The target is the probable Fe(2+)-trafficking protein from a Myxococcales bacterium.

Target sequence: MAKTVMCAKLKKELEGLEKAPWPGEIGARILAEISKEAWGLWLENAKMIINEYRLNLATPEAQKIIVEQMTSFLFDDSAKALPTEYVPTKEGS

Starting minibinder sequence: QSLEEAFEKMIREGNGFLIFLLLEQIIDQYDDPEIRRLAREILRLFGIENPFAADSFAEYARENPSNVERAIRLFRRLKELIERQQ

Predicted starting complex, target first:
Amino acid sequence: MAKTVMCAKLKKELEGLEKAPWPGEIGARILAEISKEAWGLWLENAKMIINEYRLNLATPEAQKIIVEQMTSFLFDDSAKALPTEYVPTKEGS
Amino acid sequence: QSLEEAFEKMIREGNGFLIFLLLEQIIDQYDDPEIRRLAREILRLFGIENPFAADSFAEYARENPSNVERAIRLFRRLKELIERQQ
């Protein structure tokens, strides 16, 4: 049974993952800081990125993009649903 | 060369989530029922049929080397079918 974590993505204590979902230091951080729910959100976002950009996951280039997107999605507080290809924001403020 | 070798590398690195994404991509990308069947069979052999099962893959792969070897052979056949569609 997974323990709770203070989810860095969702900003509340939620059920965590049982084991690291990615090897190495990145996986350890995800296990420590990301809830099961937030991991599920990343899964859906990852599927959309792969399909939209037609990534060939067998290539190191695509795998690097996935790692960068995973890190940004889970730990960058700026955008929940934004794609990797940042669209410039018109500042009207 | 590269597709099969990339798959084997993901296994050696213990990255079940990336393997899950790769196989799901193949299922999504190809209408061929045999391609989809093989991809789903590999997911079953690895025990990563759902997205959260992938978080335990590294330990599963070490404990089930015969399933890993069988999955690699299935992936080779899957690669052959994919190449015929190219």

Every structure and binding outcome here is a prediction from computer modelling, not a measurement.

Round 1 makes three substitutions in the starting binder: M10E, L21F and Q29W. M10 grazes target L57 and Q63, L21 in helix 2 rests against target A46 and I50, and Q29 has no lasting contact. Introducing them is predicted to lower binding sharply, so the starting design stays. The variant has no reliable bound structure. A rigid ring may fit poorly at position 21, but any of the three could be responsible.

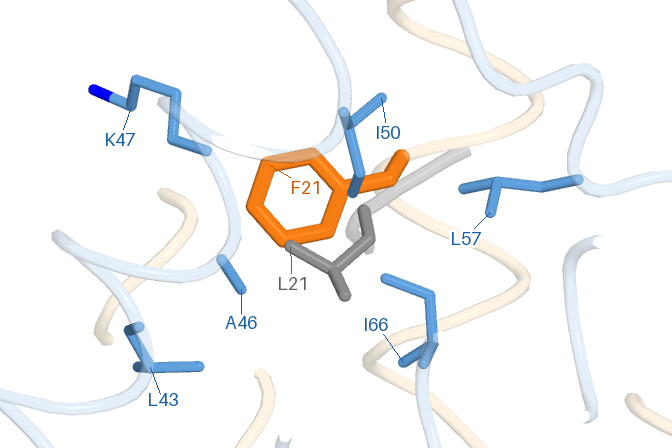
L21F among target L43, A46, I50 and L57, with the old side chain in gray, the new one in orange and target residues in blue. These views use one predicted model apiece and draw its polar contacts as dashes; the text follows the consensus of the predictions, so the two can differ.

Round 2 tries L18G, E24Q and P51G. In helix 2, L18 lies against target W22 and Q63 and E24 brushes target K47, while P51 in helix 4 meets target L43. With these in the sequence, predicted affinity is far lower, and they are dropped. The model cannot place this binder with confidence. The two glycines remove nonpolar surface and make helices more flexible, either of which could explain the loss.

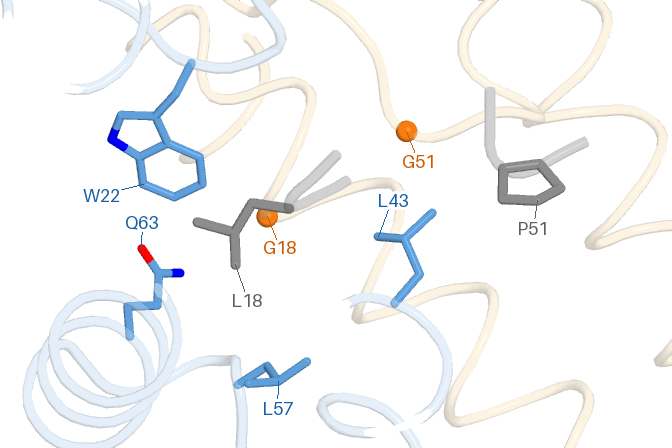
L18G and P51G beside target W22, L43, L57 and Q63.

Round 3 combines L18Q, F20Y and D55W. L18 touches target W22 and Q63, F20 touches target L43, and D55 in helix 4 sits against target P21. In the model the set seems to hurt binding badly and is discarded. No dependable complex emerges. As in round 2, position 18 loses a nonpolar side chain, suggesting that target W22 prefers a hydrophobic neighbor.

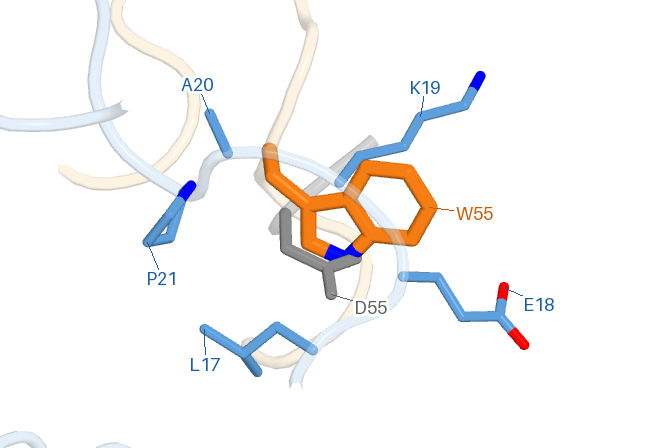
D55W next to the target stretch from L17 to P21.

Round 4 introduces F17I, D55L and L78I. F17 in helix 2 contacts target W22, W39, W42 and L43, D55 contacts target P21, and L78 in helix 5 has no regular target partner. The substitutions render the binder more potent in the prediction, and it becomes the best design so far.

Binder I17 now fits against target P21, W22 and W39, and binder L55 against target L17 and P21. Binder F52 trades target G40 for L17, and binder F20 leaves target L43. A plausible reading is that two aliphatic side chains cover the nonpolar ring of target P21 better than a charged aspartate does, although no substitution is tested alone.

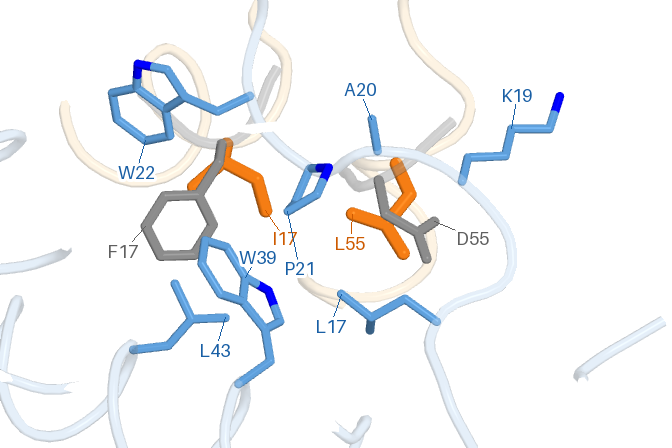
F17I and D55L with target L17, P21, W22 and W39.

Round 5 applies E13G, I17F and P65G to this new design. E13 in helix 1 skims target P23, I17 lies on target P21, W22 and W39, and P65 in helix 5 is off the interface. Carrying these, the binder is expected to be much weaker than the best design so far, which is retained. F17 regains target W42 and L43 but gives up P21, and binder Q25 loses its packing against target L57. Covering target P21 may matter more than ring size, though the glycines could also loosen the binder's helices.

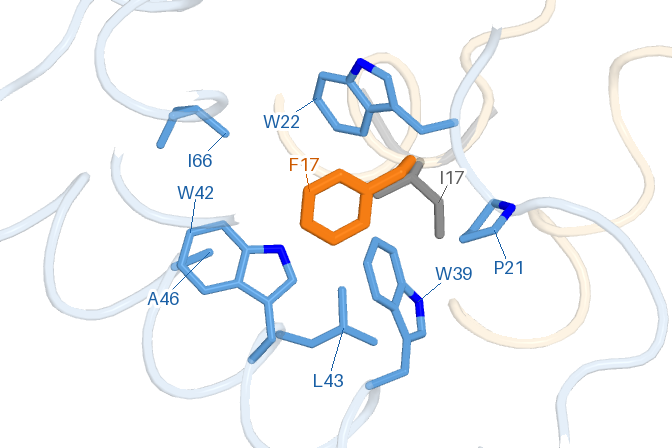
I17F among target P21, W22, W39, W42 and L43.

Round 6 brings K9Q, L21M and F52E. K9 makes no persistent contact, L21 leans on target I50, and F52 in helix 4 lies across target L17, K36 and W39. The combination appears to improve modelled binding, and all three are carried forward.

M21 lightly touches target W42, L43, A46 and L57, E52 forms a salt bridge with target K36, and binder Q25 gains a hydrogen bond to the backbone of target L57. Flexible, unbranched methionine may let helix 2 settle more comfortably. The new charge pair could also contribute, but this round cannot separate the effects.

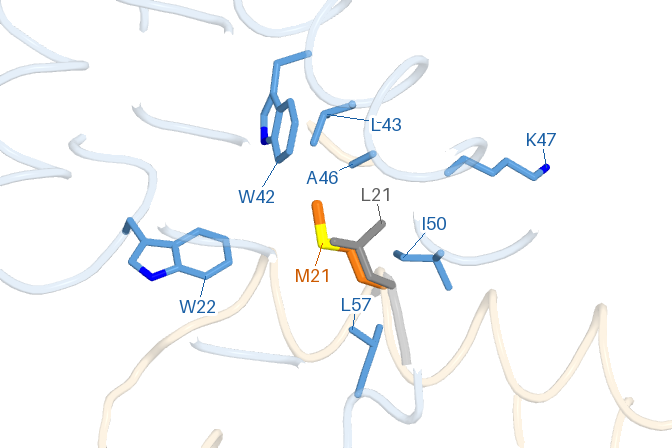
L21M surrounded by target W42, L43, A46, I50 and L57.

Round 7 tests N15Y, L55V and E59Y. N15, in the loop before helix 2, nestles against target W22 and P23. In helix 4, binder L55 covers target P21 and E59 pairs with target K19. Introducing the three is predicted to reduce binding greatly, and none is kept. The bound arrangement is too uncertain to read. Crowding at the loop, valine's shorter reach and the removal of a negative charge are all possible causes.

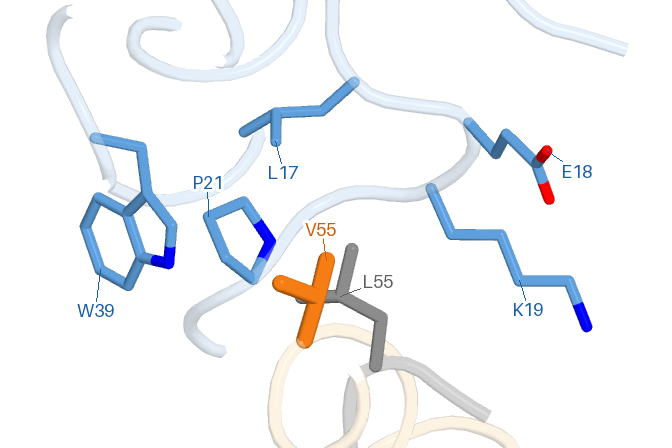
Binder L55V near target L17, K19, P21 and W39.

Round 8 makes A6I, M10Q and M21W. A6 in helix 1 sits on target A58, M10 grazes target L57 and Q63, and M21 brushes target W42, L43, A46 and L57. Once these are in place, computed affinity is far lower, so the round 6 design stands. I6 still meets target A58, Q10 hydrogen-bonds to target Q63, and W21 presses on target W22, L43, A46 and I50. However, binder Q25 loses its hold on target I50. The bulky indole may win its contacts at a neighbor's expense, so added contacts need not mean a better interface.

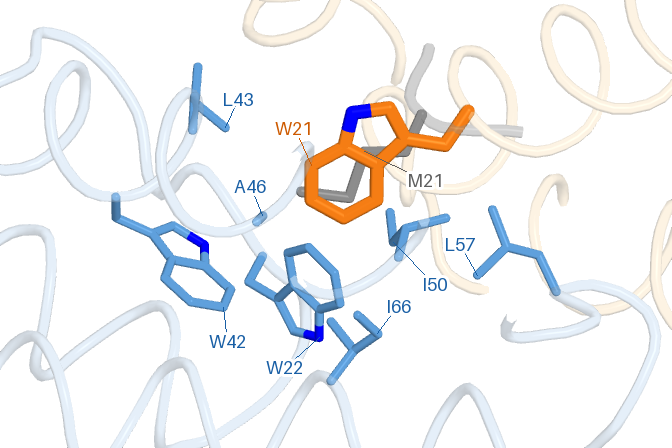
M21W with target W22, L43, A46 and I50.

Round 9 combines M10S, N15D and P51Y. M10 is at the fringe of target L57 and Q63, N15 rests on target W22 and P23, and P51 on target L43. The set seems to hurt predicted binding severely and is left behind. There is no trustworthy complex to inspect. Aspartate is about the size of asparagine, so any harm from it may come from putting a charge against nonpolar rings. Tyrosine might also be too large for position 51.

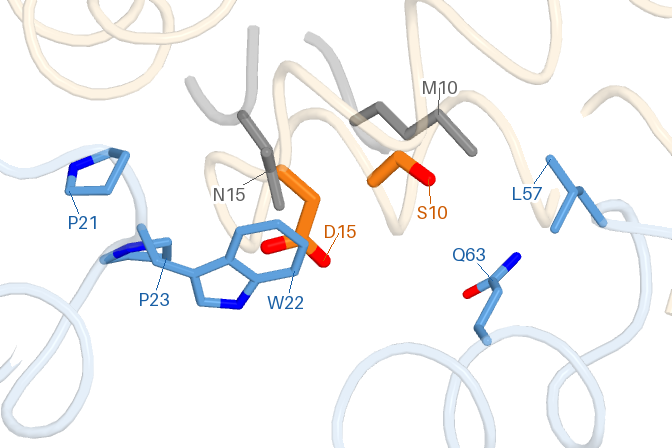
N15D and M10S alongside target W22, P23, L57 and Q63.

Round 10 makes F75M and K79R in helix 5, where neither original residue keeps contact with the target. The pair renders the binder more potent in the model, giving a new best design so far. M75 and R79 make no steady target contact either, so the contacts do not explain the gain. An indirect effect on how the binder's helices pack together is possible.

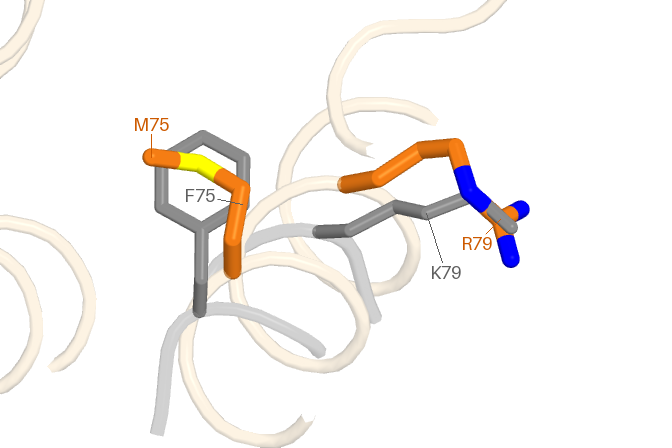
F75M and K79R, with no target residue near enough to be drawn.

Round 11 tries S2M, P33R and E59D. S2 near the amino terminus and P33 in helix 3 have no stable target partners, while E59 forms a salt bridge with target K19. Carrying these, the binder is predicted to be about as strong as the best design so far, which remains in place. M2 reaches target A58 and T59, R33 stays off the interface, and D59 keeps the salt bridge. The shorter acid apparently suffices, and the added terminal contact brings no evident net benefit.

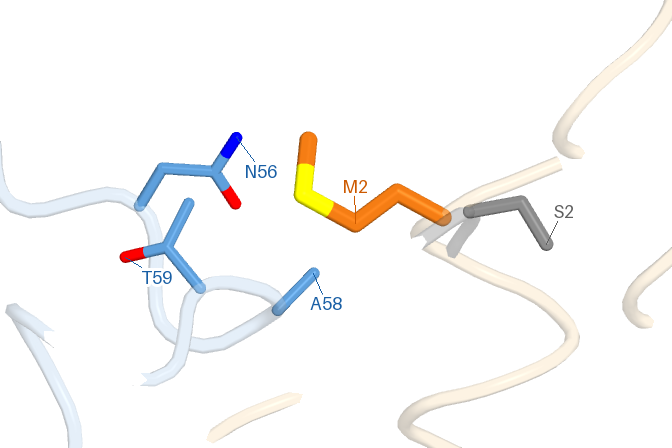
S2M beside target N56, A58 and T59.

Round 12 introduces N15S, L22V and L55K. N15 contacts target W22 and P23, L22 in helix 2 contacts target L57, and binder L55 contacts target P21. Together they appear to impair modelled binding heavily and are not adopted. The variant finds no convincing position on the target. Serine and valine may fall short of their partners, and lysine may be unwelcome on a nonpolar patch near the positive target K19.

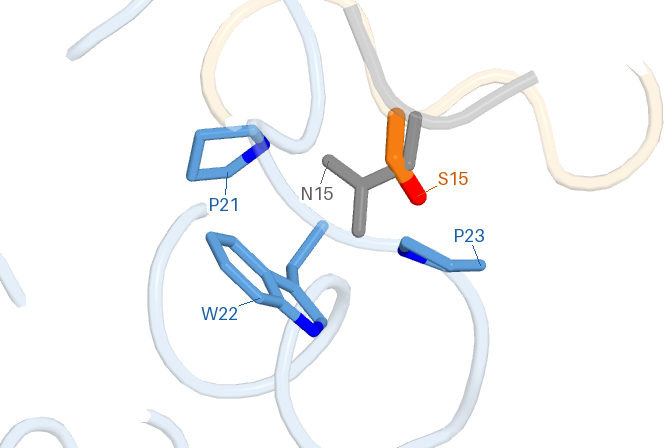
N15S, with the variant overlaid on the earlier design's pose, near target P21, W22 and P23.

Round 13 pairs N15I with I17V. N15 lies against target W22 and P23, and I17 against target P21, W22 and W39. Introducing the pair is expected to lower binding steeply, so neither is kept. I15 retains both partners, while V17 holds target W22 and W39 but no longer reaches P21. That echoes round 5, although losing an asparagine that helps shape the binder's loop could matter as much.

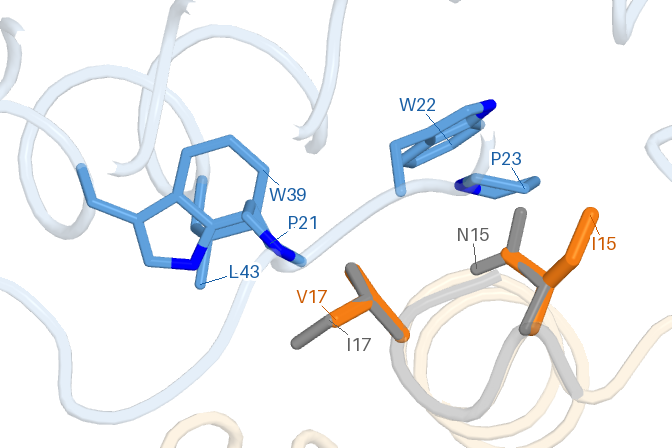
I17V and N15I with target P21, W22, P23 and W39.

Round 14 makes E13D, L18M and P51A. E13 just reaches target P23, L18 rests on target W22 and Q63, and P51 on target L43. With these in the sequence, predicted affinity is essentially unchanged, and the round 10 design continues. D13 and M18 keep the same partners, while A51 only grazes target L43. Compared with rounds 2, 3 and 9, this suggests that position 18 accepts another sizeable nonpolar residue and position 51 another compact one, though perhaps not glycine.

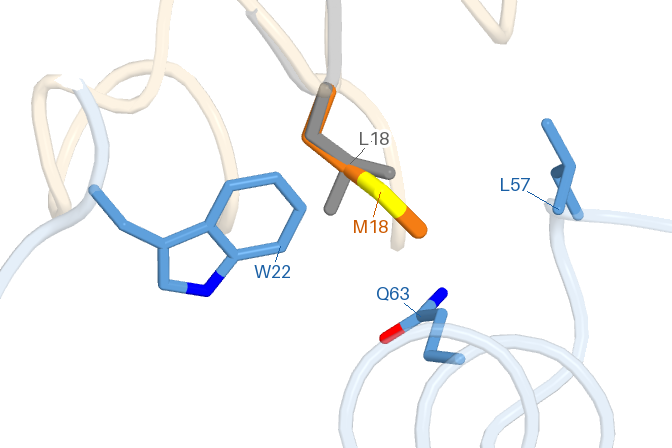
L18M next to target W22, L57 and Q63.

Round 15 tests Q1R, L55W and E59Y. Q1 skims target A58, binder L55 covers target P21, and E59 pairs with target K19. The trio seems to hurt computed binding greatly and is set aside. R1 brushes target P60, and W55 spreads over target L17, K19, P21 and W39, but Y59 has no lasting contact. The salt bridge from binder E52 to target K36 and the hydrogen bond from binder S56 to target K19 also vanish. The extra aromatic surface probably cannot repay the loss of these polar links, two of them to target K19.

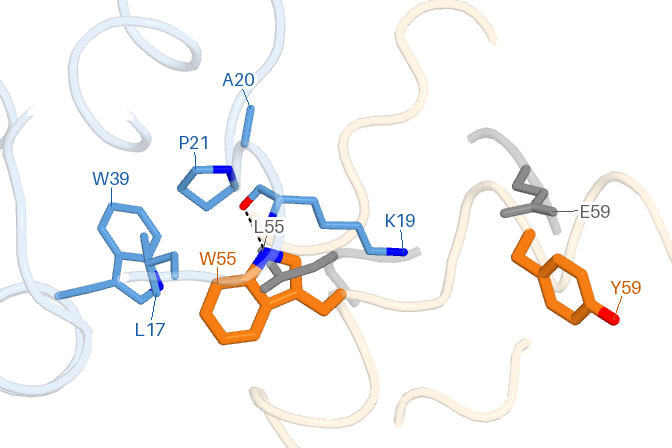
Binder L55W and E59Y with target L17, K19, P21 and W39.

Round 16 combines N15Q and M21L. N15 touches target W22 and P23, and in the best design so far M21 nestles against target W22 and I66. The pair renders the binder far less potent in the prediction and is dropped. Q15 keeps only target P23, and L21 turns to target A46 and I50. Both positions thus let go of target W22, a likely reason for the decline.

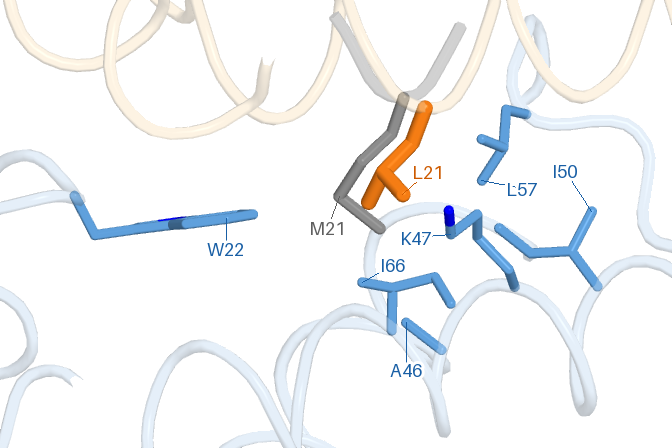
M21L among target W22, A46, I50 and I66.

Round 17 reverses two charges with E13K and E52R. E13 grazes target P23, and E52 forms a salt bridge with target K36. Carrying both, the binder is predicted to be little different from the best design so far, which is kept. K13 still grazes target P23, and R52 puts a positive charge close to target K36. That salt bridge therefore looks dispensable, perhaps because water screens the charges, and it is a doubtful explanation for round 6.

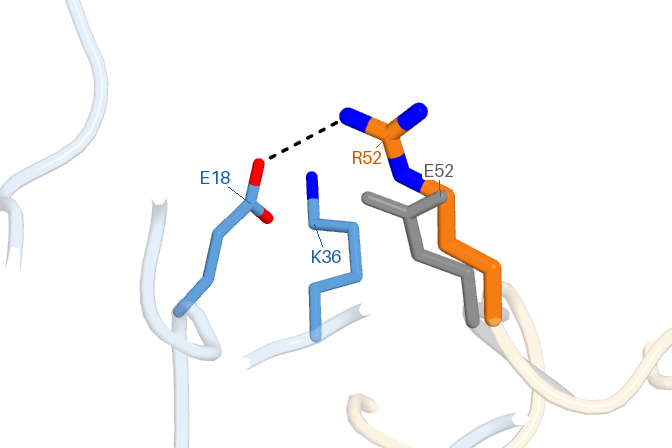
E52R near target E18 and K36.

Round 18 tries I17F, M21L and S56D. I17 contacts target P21, W22 and W39, M21 contacts target W22 and I66, and S56 in helix 4 hydrogen-bonds to target K19. The set appears to impair predicted binding and is not taken up. F17 again exchanges target P21 for W42 and L43, L21 shifts to target A46 and I50, and D56 hardly reaches target K19 despite its opposite charge. Reduced contact with the target loop from K19 to W22 is a plausible cause, with each substitution's share unknown.

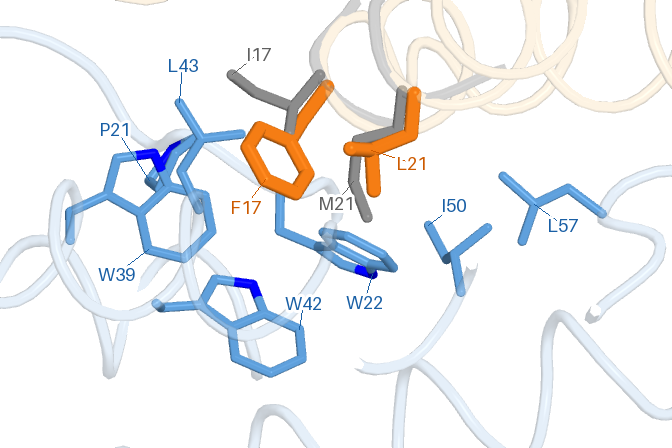
I17F and M21L with target P21, W22, W39, W42, L43 and I50.

The overall best is the round 10 design, carrying K9Q, F17I, L21M, F52E, D55L, F75M, L78I and K79R. It is predicted to bind far better than the start, and its interface is modelled with confidence.

Final sequence: QSLEEAFEQMIREGNGILIFMLLEQIIDQYDDPEIRRLAREILRLFGIENPEAALSFAEYARENPSNVERAIRLMRRIRELIERQQ

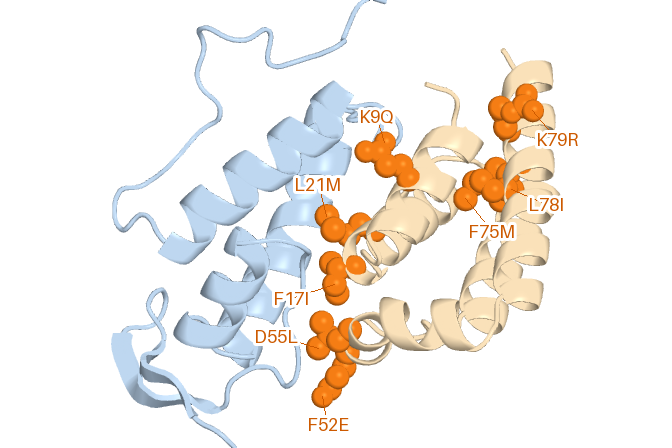
The whole final complex, with the target in pale blue, the binder in pale orange and side chains that differ from the start as orange spheres.

The predictions favor a binder that surrounds target P21 and W22 with medium-sized nonpolar side chains, though each preference is inferred from substitutions made in groups. On the binder, that means isoleucine at 17, leucine or methionine at 18, methionine at 21 and leucine at 55. Asparagine is favored at 15, against target W22 and P23, since every variant replacing it fares much worse.

Around this center, the favored design keeps binder L22 on target L57 and a compact proline or alanine at 51 beside target L43. Target K19 is met by an acid of either length at binder position 59 and a serine at 56. Binder Q25 hydrogen-bonds to the backbone of target L55 and L57, and binder D28 to target N51, though neither is varied. Charge at binder positions 13 and 52 seems to matter little.

The predictions disfavor aromatic residues at binder positions 17, 21 and 55, even when they touch more of the target. They also argue against trimming 17, 22 or 55 to valine, putting glycine or glutamine at 18 or a charge at 55, and leaving target K19 without an acidic partner.